# Tuning a minibinder for an Aha1-like domain

The target is the Activator of Hsp90 ATPase homologue 1/2-like C-terminal domain-containing protein from Wenxinia marina.

Target sequence: MITGTGGAGGHSENEISIAASPQKVFEALTTPDLALRWLPPPPMTCEMHAFDARPGGAIHYVLTMPPERADEAKTPAGDVCRGRFVEVEPPSRLVEVFTFDGDDPGLRGEMEVEITLEETTFGTRLRAVCRNIPPAIDPVANRHGWDHSLHQLRELVEG

Starting minibinder: SMEEDFRRIFRKYLELARKVARERGDPLLKDAVFEAYERLQERTKRRGEVLSPEEIDRRFKELFLEVLEEFR

Modelled complex:
């Protein structure tokens, strides 16, 4: 159940088992039309601007609350997620980095996300490790967001 | 074989959990199926046991419920 230490030093870990091949999971991780369906934690939606899964390729998407819950959002324009792919090793490994806008010194730096896929008898074990989480970002909240997204990924690829 | 029985029983419970998880919005049910399967496989291998399909099913159900309580 609990697979990571969470939080301290800007680090989090998530693990999920998926009844689909590593190739199918990797496709969903790297295809923009698929990624927009699993990335937003419920009830948010995703607007995909860039998701170019090759080394150096751009990542840019916006997560927004649905209209009926807009009063729960602090920013009507949504949460902006920017970054790039660093390593793309089909079908087993993906490294992304994210940067965050703003003048807050606690948002400086690049958060690294390493996703690995291990083939298992009945599918794939996926591990996501976030490193260098900016101090202004709560690692526990980060881990929970990834947990929701990864569960959506599993539903998407299992059909 | 016992390995075929494990696979068949796992798929049965995964499909049941998928239907219930979708209806209730509870993704932890599938997580619990995977965890219980791993625990039963590891325990069976470590102990050198040969289990009938009925015993696999029975023990799997017990582990699944135990894991669900741990997840709460």
């Amino acid at each position: 159940m609990i697979t990571g230490t969470g939080g301290a030093g800007g680090h989090s870990e998530n693990e999920i088992s998926i009844a689909a091949s590593p190739q199918k999971v990797f496709e969903a991780l790297t295809t923009p039309d698929l990624a927009l369906r699993w990335l937003p934690p419920p009830p948010m939606t995703c607007e995909m601007h860039a998701f170019d899964a090759r080394p150096g390729g751009a990542i840019h998407y916006v997560l927004t609350m649905p209209p009926e819950r807009a009063d729960e959002a602090k920013t009507p324009a949504g949460d902006v997620c920017r970054g790039r792919f660093v390593e793309v090793e089909p079908p087993s490994r993906l490294v992304e980095v994210f940067t965050f806008d703003g003048d807050d010194p606690g948002l400086r730096g690049e958060m690294e996300v390493e996703i690995t896929l291990e083939e298992t008898t009945f599918g794939t074990r996926l591990r996501a490790v976030c490193r260098n989480i900016p101090p202004a970002i709560d690692p526990v909240a980060n881990r929970h967001g990834w947990d929701h997204s990864l569960h959506q990924l599993r539903e998407l690829v299992e059909g | 074989s016992m390995e075929e029985d494990f696979r068949r029983i796992f798929r049965k419970y995964l499909e049941l959990a998928r239907k219930v998880a979708r209806e209730r919005g509870d993704p932890l049910l599938k997580d619990a199926v995977f965890e219980a399967y791993e625990r039963l496989q590891e325990r069976t291998k470590r102990r050198g046991e040969v289990l009938s399909p009925e015993e696999i099913d029975r023990r799997f159900k017990e582990l699944f419920l135990e894991v669900l309580e741990e997840f709460r």

Every structure and every effect on binding described here is computed rather than measured.

## The binder's second helix

The first trial, p.Lys30Leu, is predicted to compromise affinity relative to the starting design, which serves as the template until something beats it. The binder's Lys30 lies against the target's Arg154, despite their like charges, and forms salt bridges with Glu155 and Glu158 on the same target helix. With leucine, the binder cannot be placed reliably. Pairing with the glutamates probably outweighs the repulsion from the arginine.

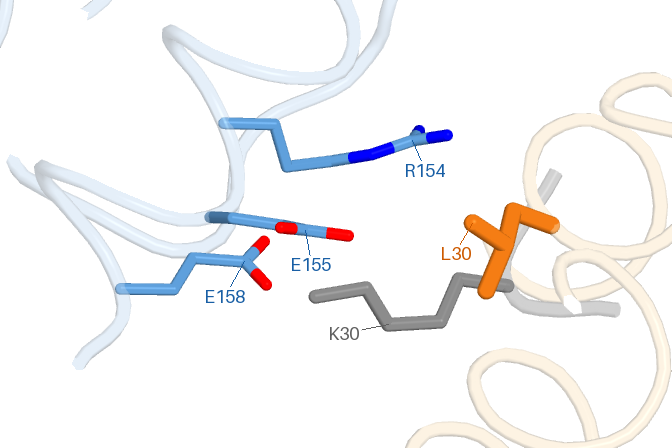
The p.Lys30Leu replacement beside target Arg154, Glu155 and Glu158, with the old side chain gray, the new one orange and target residues blue. Each close-up shows one of several predicted models, with close polar atoms joined by dashes; some don't hold up in repeat predictions, and the text doesn't count them.

The modelled interaction of the p.Phe34Met variant loses strength against the template. One turn along from Lys30, the binder's Phe34 rests on Ser17, Ile18 and Ala19, where a target strand runs into a loop. Methionine leaves the docking uncertain, perhaps because a flexible chain is a poor substitute for a flat, rigid ring.

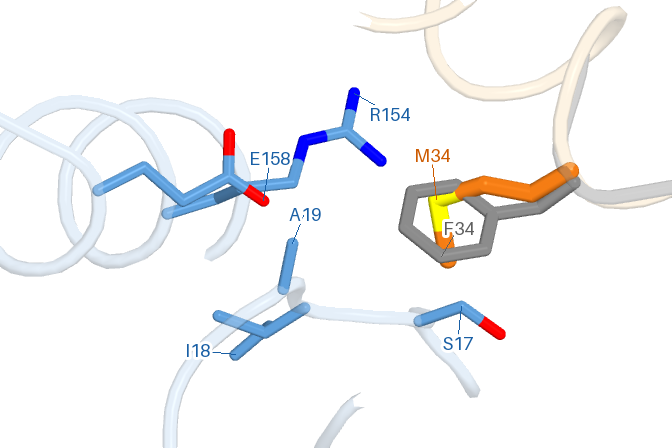
The p.Phe34Met variant laid onto the earlier pose, with target Ser17, Ile18, Ala19, Arg154 and Glu158.

With p.Tyr37Arg applied, binding is expected to be reduced. The binder's Tyr37 leans on Phe122, in a target loop, whereas the arginine variant finds no dependable fit. A long, charged side chain may be awkward to accommodate beside that nonpolar ring.

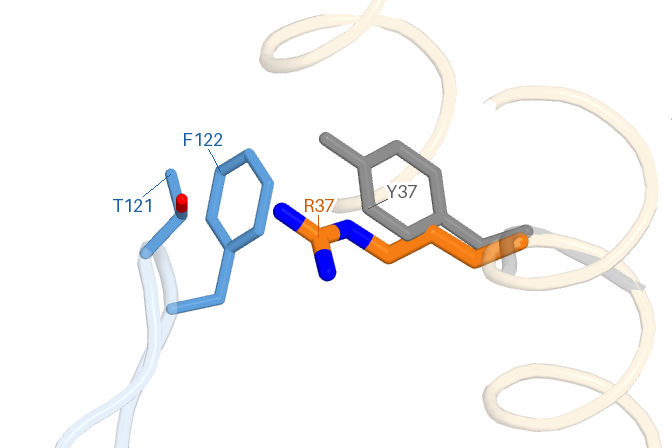
The p.Tyr37Arg variant laid onto the earlier pose, near target Thr121 and Phe122.

The p.Phe34Leu replacement lowers predicted affinity. Leucine is hydrophobic, but it offers less surface than phenylalanine to the target's Ser17 to Ala19 stretch, and no clear binding mode emerges. Greasiness alone seems insufficient here.

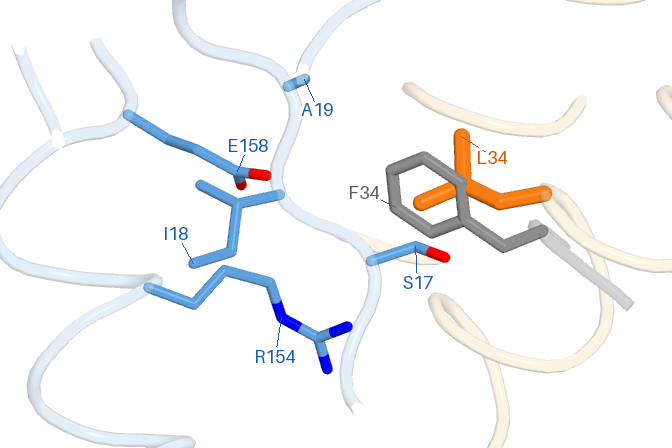
The p.Phe34Leu replacement among target Ser17, Ile18, Ala19, Arg154 and Glu158.

The p.Tyr37Gln variant keeps roughly the template's computed strength. Glutamine touches the target's Phe122 as tyrosine does, so this position apparently does not need an aromatic ring. A tie is not carried forward, and Tyr37 stays.

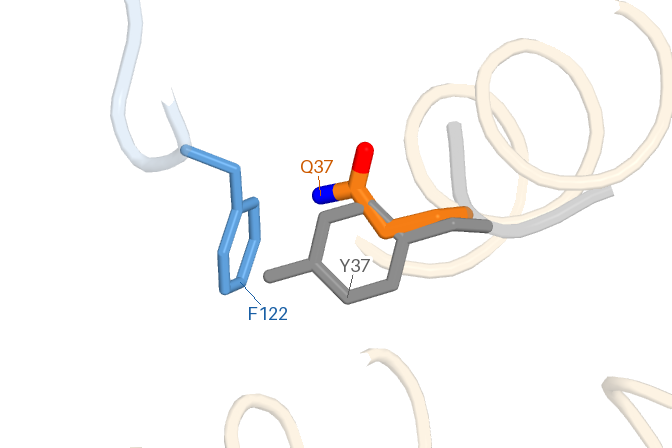
The p.Tyr37Gln replacement next to target Phe122.

With p.Asp31Tyr, predicted binding is weaker. The binder's Asp31 hydrogen-bonds to His151 and forms a salt bridge with Arg154, both on the target helix. Tyrosine is neutral and much larger, which plausibly spoils this arrangement, and the variant's position on the target is unresolved.

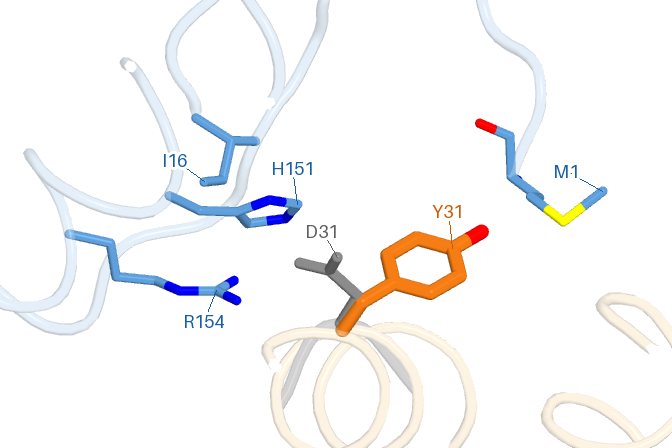
The p.Asp31Tyr variant laid onto the earlier pose, with target Met1, Ile16, His151 and Arg154.

## The binder's C-terminus and the start of its second helix

The p.Phe71Met replacement largely spares predicted affinity. Position 71, at the end of the binder's third helix, makes no lasting contact with the target as either residue. The template is unchanged.

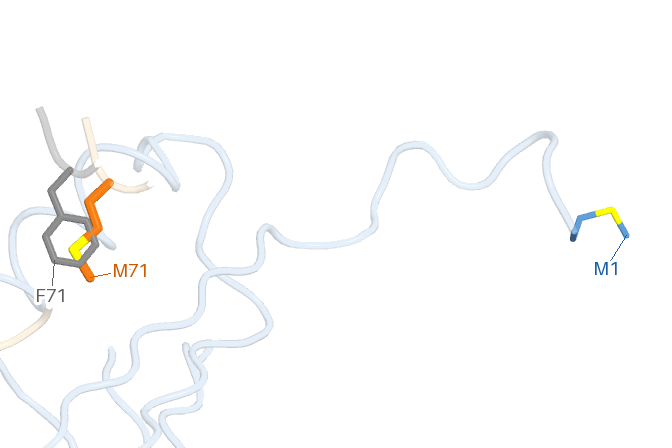
The p.Phe71Met replacement, drawn with target Met1.

The modelled interaction of the p.Leu28Tyr variant gains strength, and it becomes the template. Leu28, at the start of the binder's second helix, has no stable partner on the target. Tyrosine reaches the target helix, hydrogen-bonding to Asp147 and settling against His151. Elsewhere, the binder's Gln41 meets the target's Phe122 while the binder's Arg7 leaves it. The tyrosine's contacts may help, but with the far side of the interface shifting too, the source of the gain is uncertain.

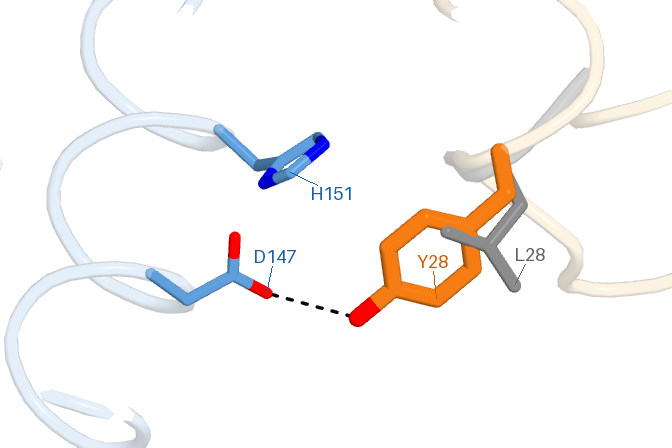
The p.Leu28Tyr replacement with target Asp147 and His151.

## The first helix and the middle of the interface

With p.Phe10His applied to this template, binding is expected to be reduced. Phe10, on the binder's first helix, presses against the target's Phe122. Histidine is also aromatic, but smaller and more polar, and it yields no trustworthy complex. This spot seems to prefer a nonpolar ring.

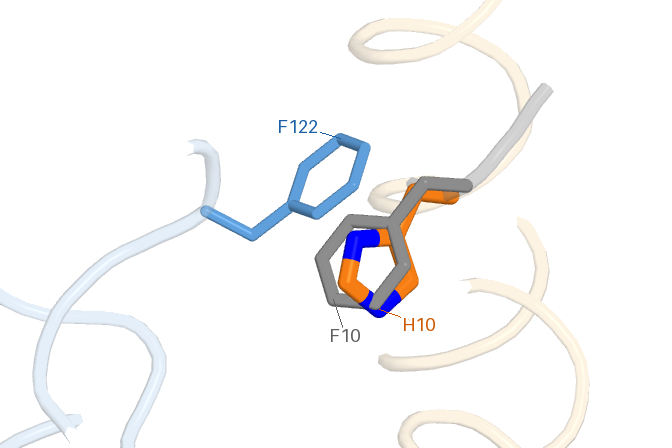
The p.Phe10His replacement beside target Phe122.

The p.Asp31Ile replacement severely compromises predicted affinity. Isoleucine can supply neither aspartate's hydrogen bond to the target's His151 nor its salt bridge to Arg154, and the docking becomes ambiguous. Together with the tyrosine result, this points to a need for a compact, acidic residue.

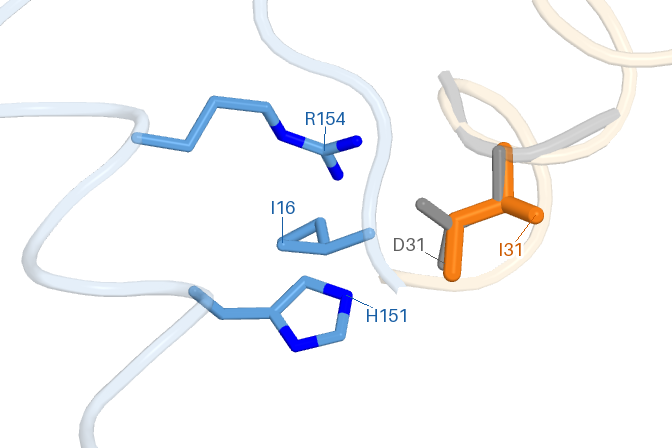
The p.Asp31Ile variant laid onto the earlier pose, with target Ile16, His151 and Arg154.

The computed interaction of the p.Phe10Asp variant is far weaker than the template's. A short carboxylate replaces the ring that meets the target's Phe122, and the binder has no well-defined placement. The likely costs are lost packing and a charge that would have to shed water in a nonpolar setting.

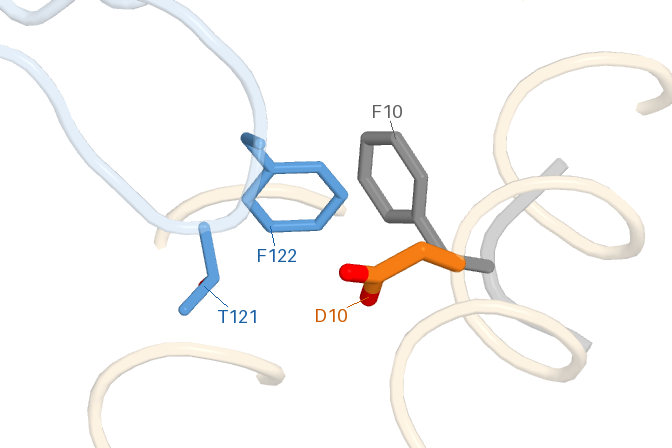
The p.Phe10Asp replacement near target Thr121 and Phe122.

With p.Phe34Asn, binding is predicted to fall sharply. Asparagine gives up both the size and the hydrophobicity that phenylalanine brings to the target's Ser17, Ile18 and Ala19. No convincing complex results, and a small polar amide probably covers this surface poorly.

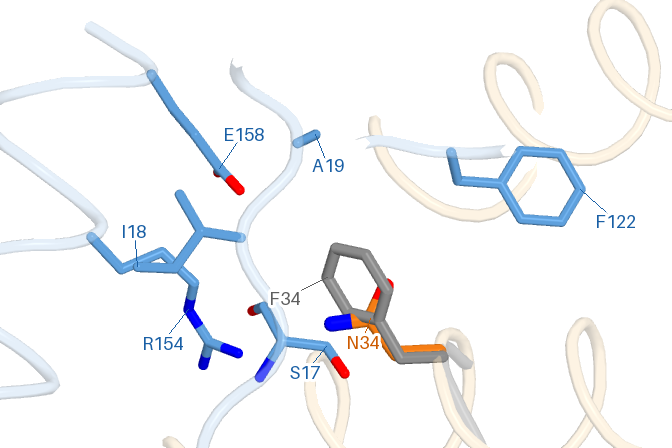
The p.Phe34Asn variant laid onto the earlier pose, with target Ser17, Ile18, Ala19, Phe122, Arg154 and Glu158.

The p.Phe34Ile replacement also costs predicted affinity, though less than asparagine. It too leaves the binder's orientation in doubt. Isoleucine stays nonpolar, but like methionine and leucine it falls short, suggesting that the target's strand and loop favor the ring's breadth and shape.

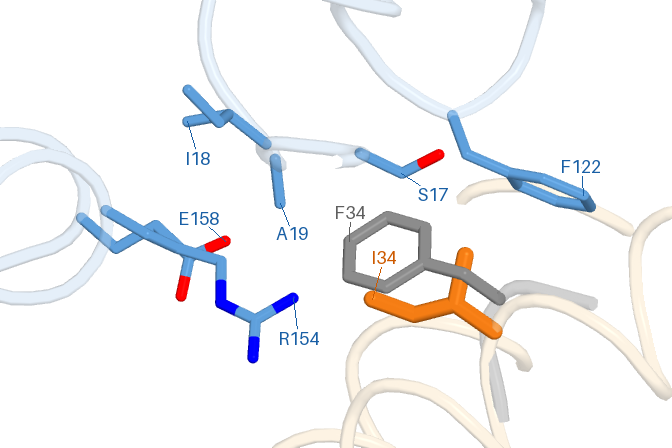
The p.Phe34Ile replacement among target Ser17, Ile18, Ala19, Phe122, Arg154 and Glu158.

The p.Lys30Phe variant loses much of the template's modelled strength. Phenylalanine cannot pair with the target's Glu155 and Glu158 as lysine does, and no reliable arrangement is found. Both hydrophobic replacements here fare poorly, consistent with the positive charge being important.

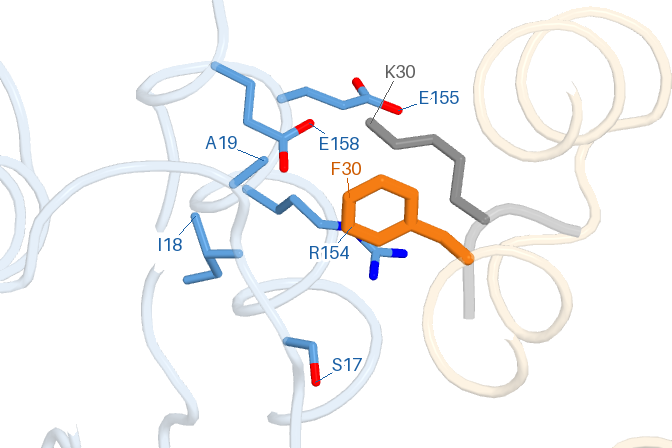
The p.Lys30Phe replacement with target Ser17, Ile18, Ala19, Arg154, Glu155 and Glu158.

With p.Phe10Tyr, expected binding is greatly reduced. Only a hydroxyl is added to the ring facing the target's Phe122, yet the complex can no longer be modelled with confidence. The hydroxyl may lack room or a hydrogen-bonding partner, although the contacts do not explain so large a drop.

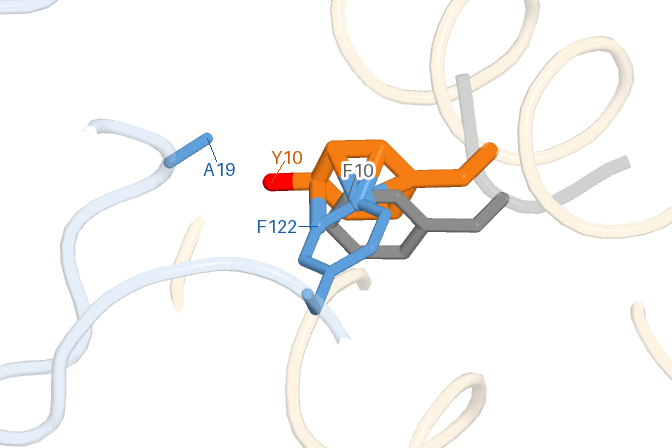
The p.Phe10Tyr replacement near target Ala19 and Phe122.

## The two ends of the second helix

The p.Tyr28Thr replacement leaves predicted affinity about the same. Threonine gives up the hydrogen bond to the target's Asp147 and the packing against His151, with no steady contact in their place. Those interactions therefore look dispensable, and they cannot fully explain tyrosine's earlier advantage over leucine. The template keeps Tyr28.

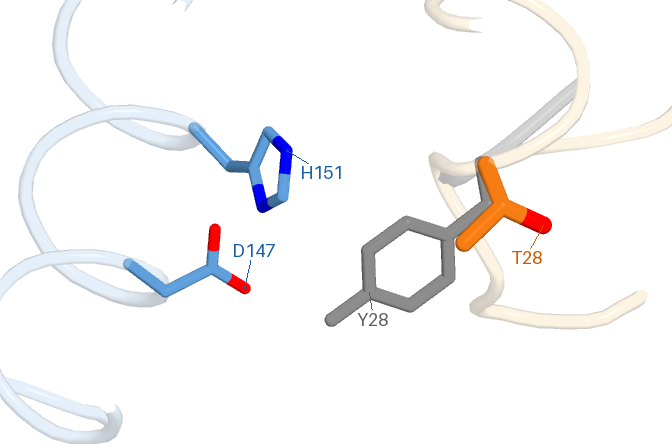
The p.Tyr28Thr replacement with target Asp147 and His151.

The modelled interaction of the p.Tyr37Ala variant gains a great deal of strength, making it the new template. Alanine still touches the target's Phe122, and now the binder's Phe34 does too. The binder's Arg7 also comes against the target's Thr121, and its Glu38 hydrogen-bonds to the target's Ser17. Removing bulk probably lets the Phe122 loop nestle closer to the binder. That reading fits the earlier trials, in which the longer glutamine brought no gain and arginine a loss.

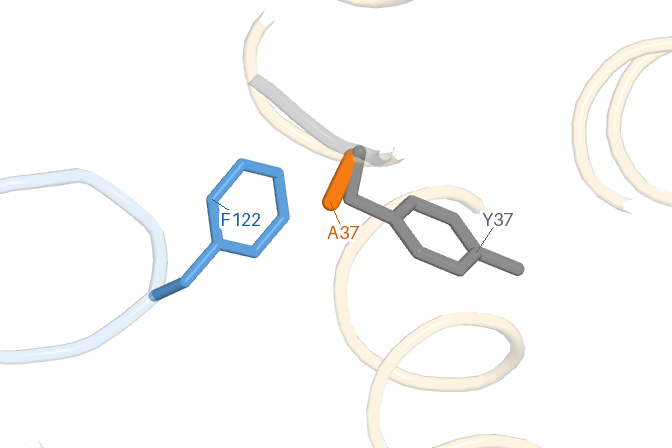
The p.Tyr37Ala replacement beside target Phe122.

## The binder's third helix

With p.Phe64His applied, predicted binding is enhanced, and the replacement is kept. Neither residue at position 64 is in regular contact with the target, so the effect appears indirect. The binder's Phe6 and Phe60 now meet the target's Phe122, and its Glu3 hydrogen-bonds to Thr121, while Arg7 no longer packs against that threonine. Histidine may alter how the binder's helices sit together, but the contacts do not establish this.

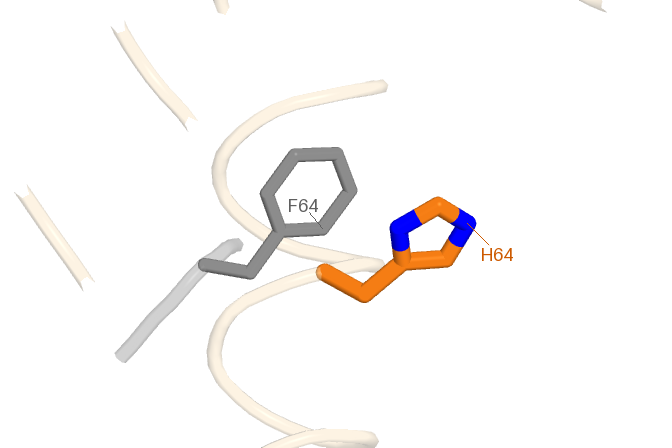
The p.Phe64His replacement, with the old binder laid onto the new pose and no target residue close enough to draw.

## The assembled interface

The best design overall carries p.Leu28Tyr + p.Tyr37Ala + p.Phe64His. It is predicted to bind far better than the starting design, with a confidently modelled interface.

Final minibinder: SMEEDFRRIFRKYLELARKVARERGDPYLKDAVFEAAERLQERTKRRGEVLSPEEIDRRFKELHLEVLEEFR

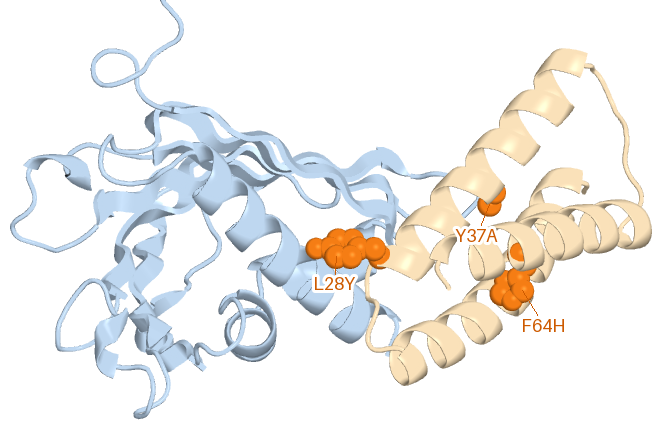
The whole final complex, with the target pale blue, the binder pale orange and side chains that differ from the start shown as orange spheres.

## What the target wants from a binder

The predictions favor a close, mostly nonpolar cradle for the target's Phe122, lined by the binder's Phe6, Phe10, Phe34, Ala37 and Phe60. Phenylalanine beats every alternative tried at position 10, even tyrosine, and at position 34, where it also covers the target's Ser17 to Ala19. Position 37 does best as a small alanine. Around the rim, the binder's Glu3, Arg7 and Gln41 hydrogen-bond to the target's Thr121, and its Glu38 engages Ser17 and Arg125, though none of these was tested by replacement.

Along the target helix, the predictions favor complementary charges: the binder's Lys30 for Glu155 and Glu158, and its Asp31 for His151 and Arg154. Position 28 is more forgiving, with tyrosine or threonine serving about equally. Away from the contact surface, histidine is preferred to phenylalanine at position 64.

The changes to avoid, by these predictions, are hydrophobic residues at binder positions 30 and 31, added polarity at 10, aliphatic or small polar stand-ins for the ring at 34, and arginine at 37.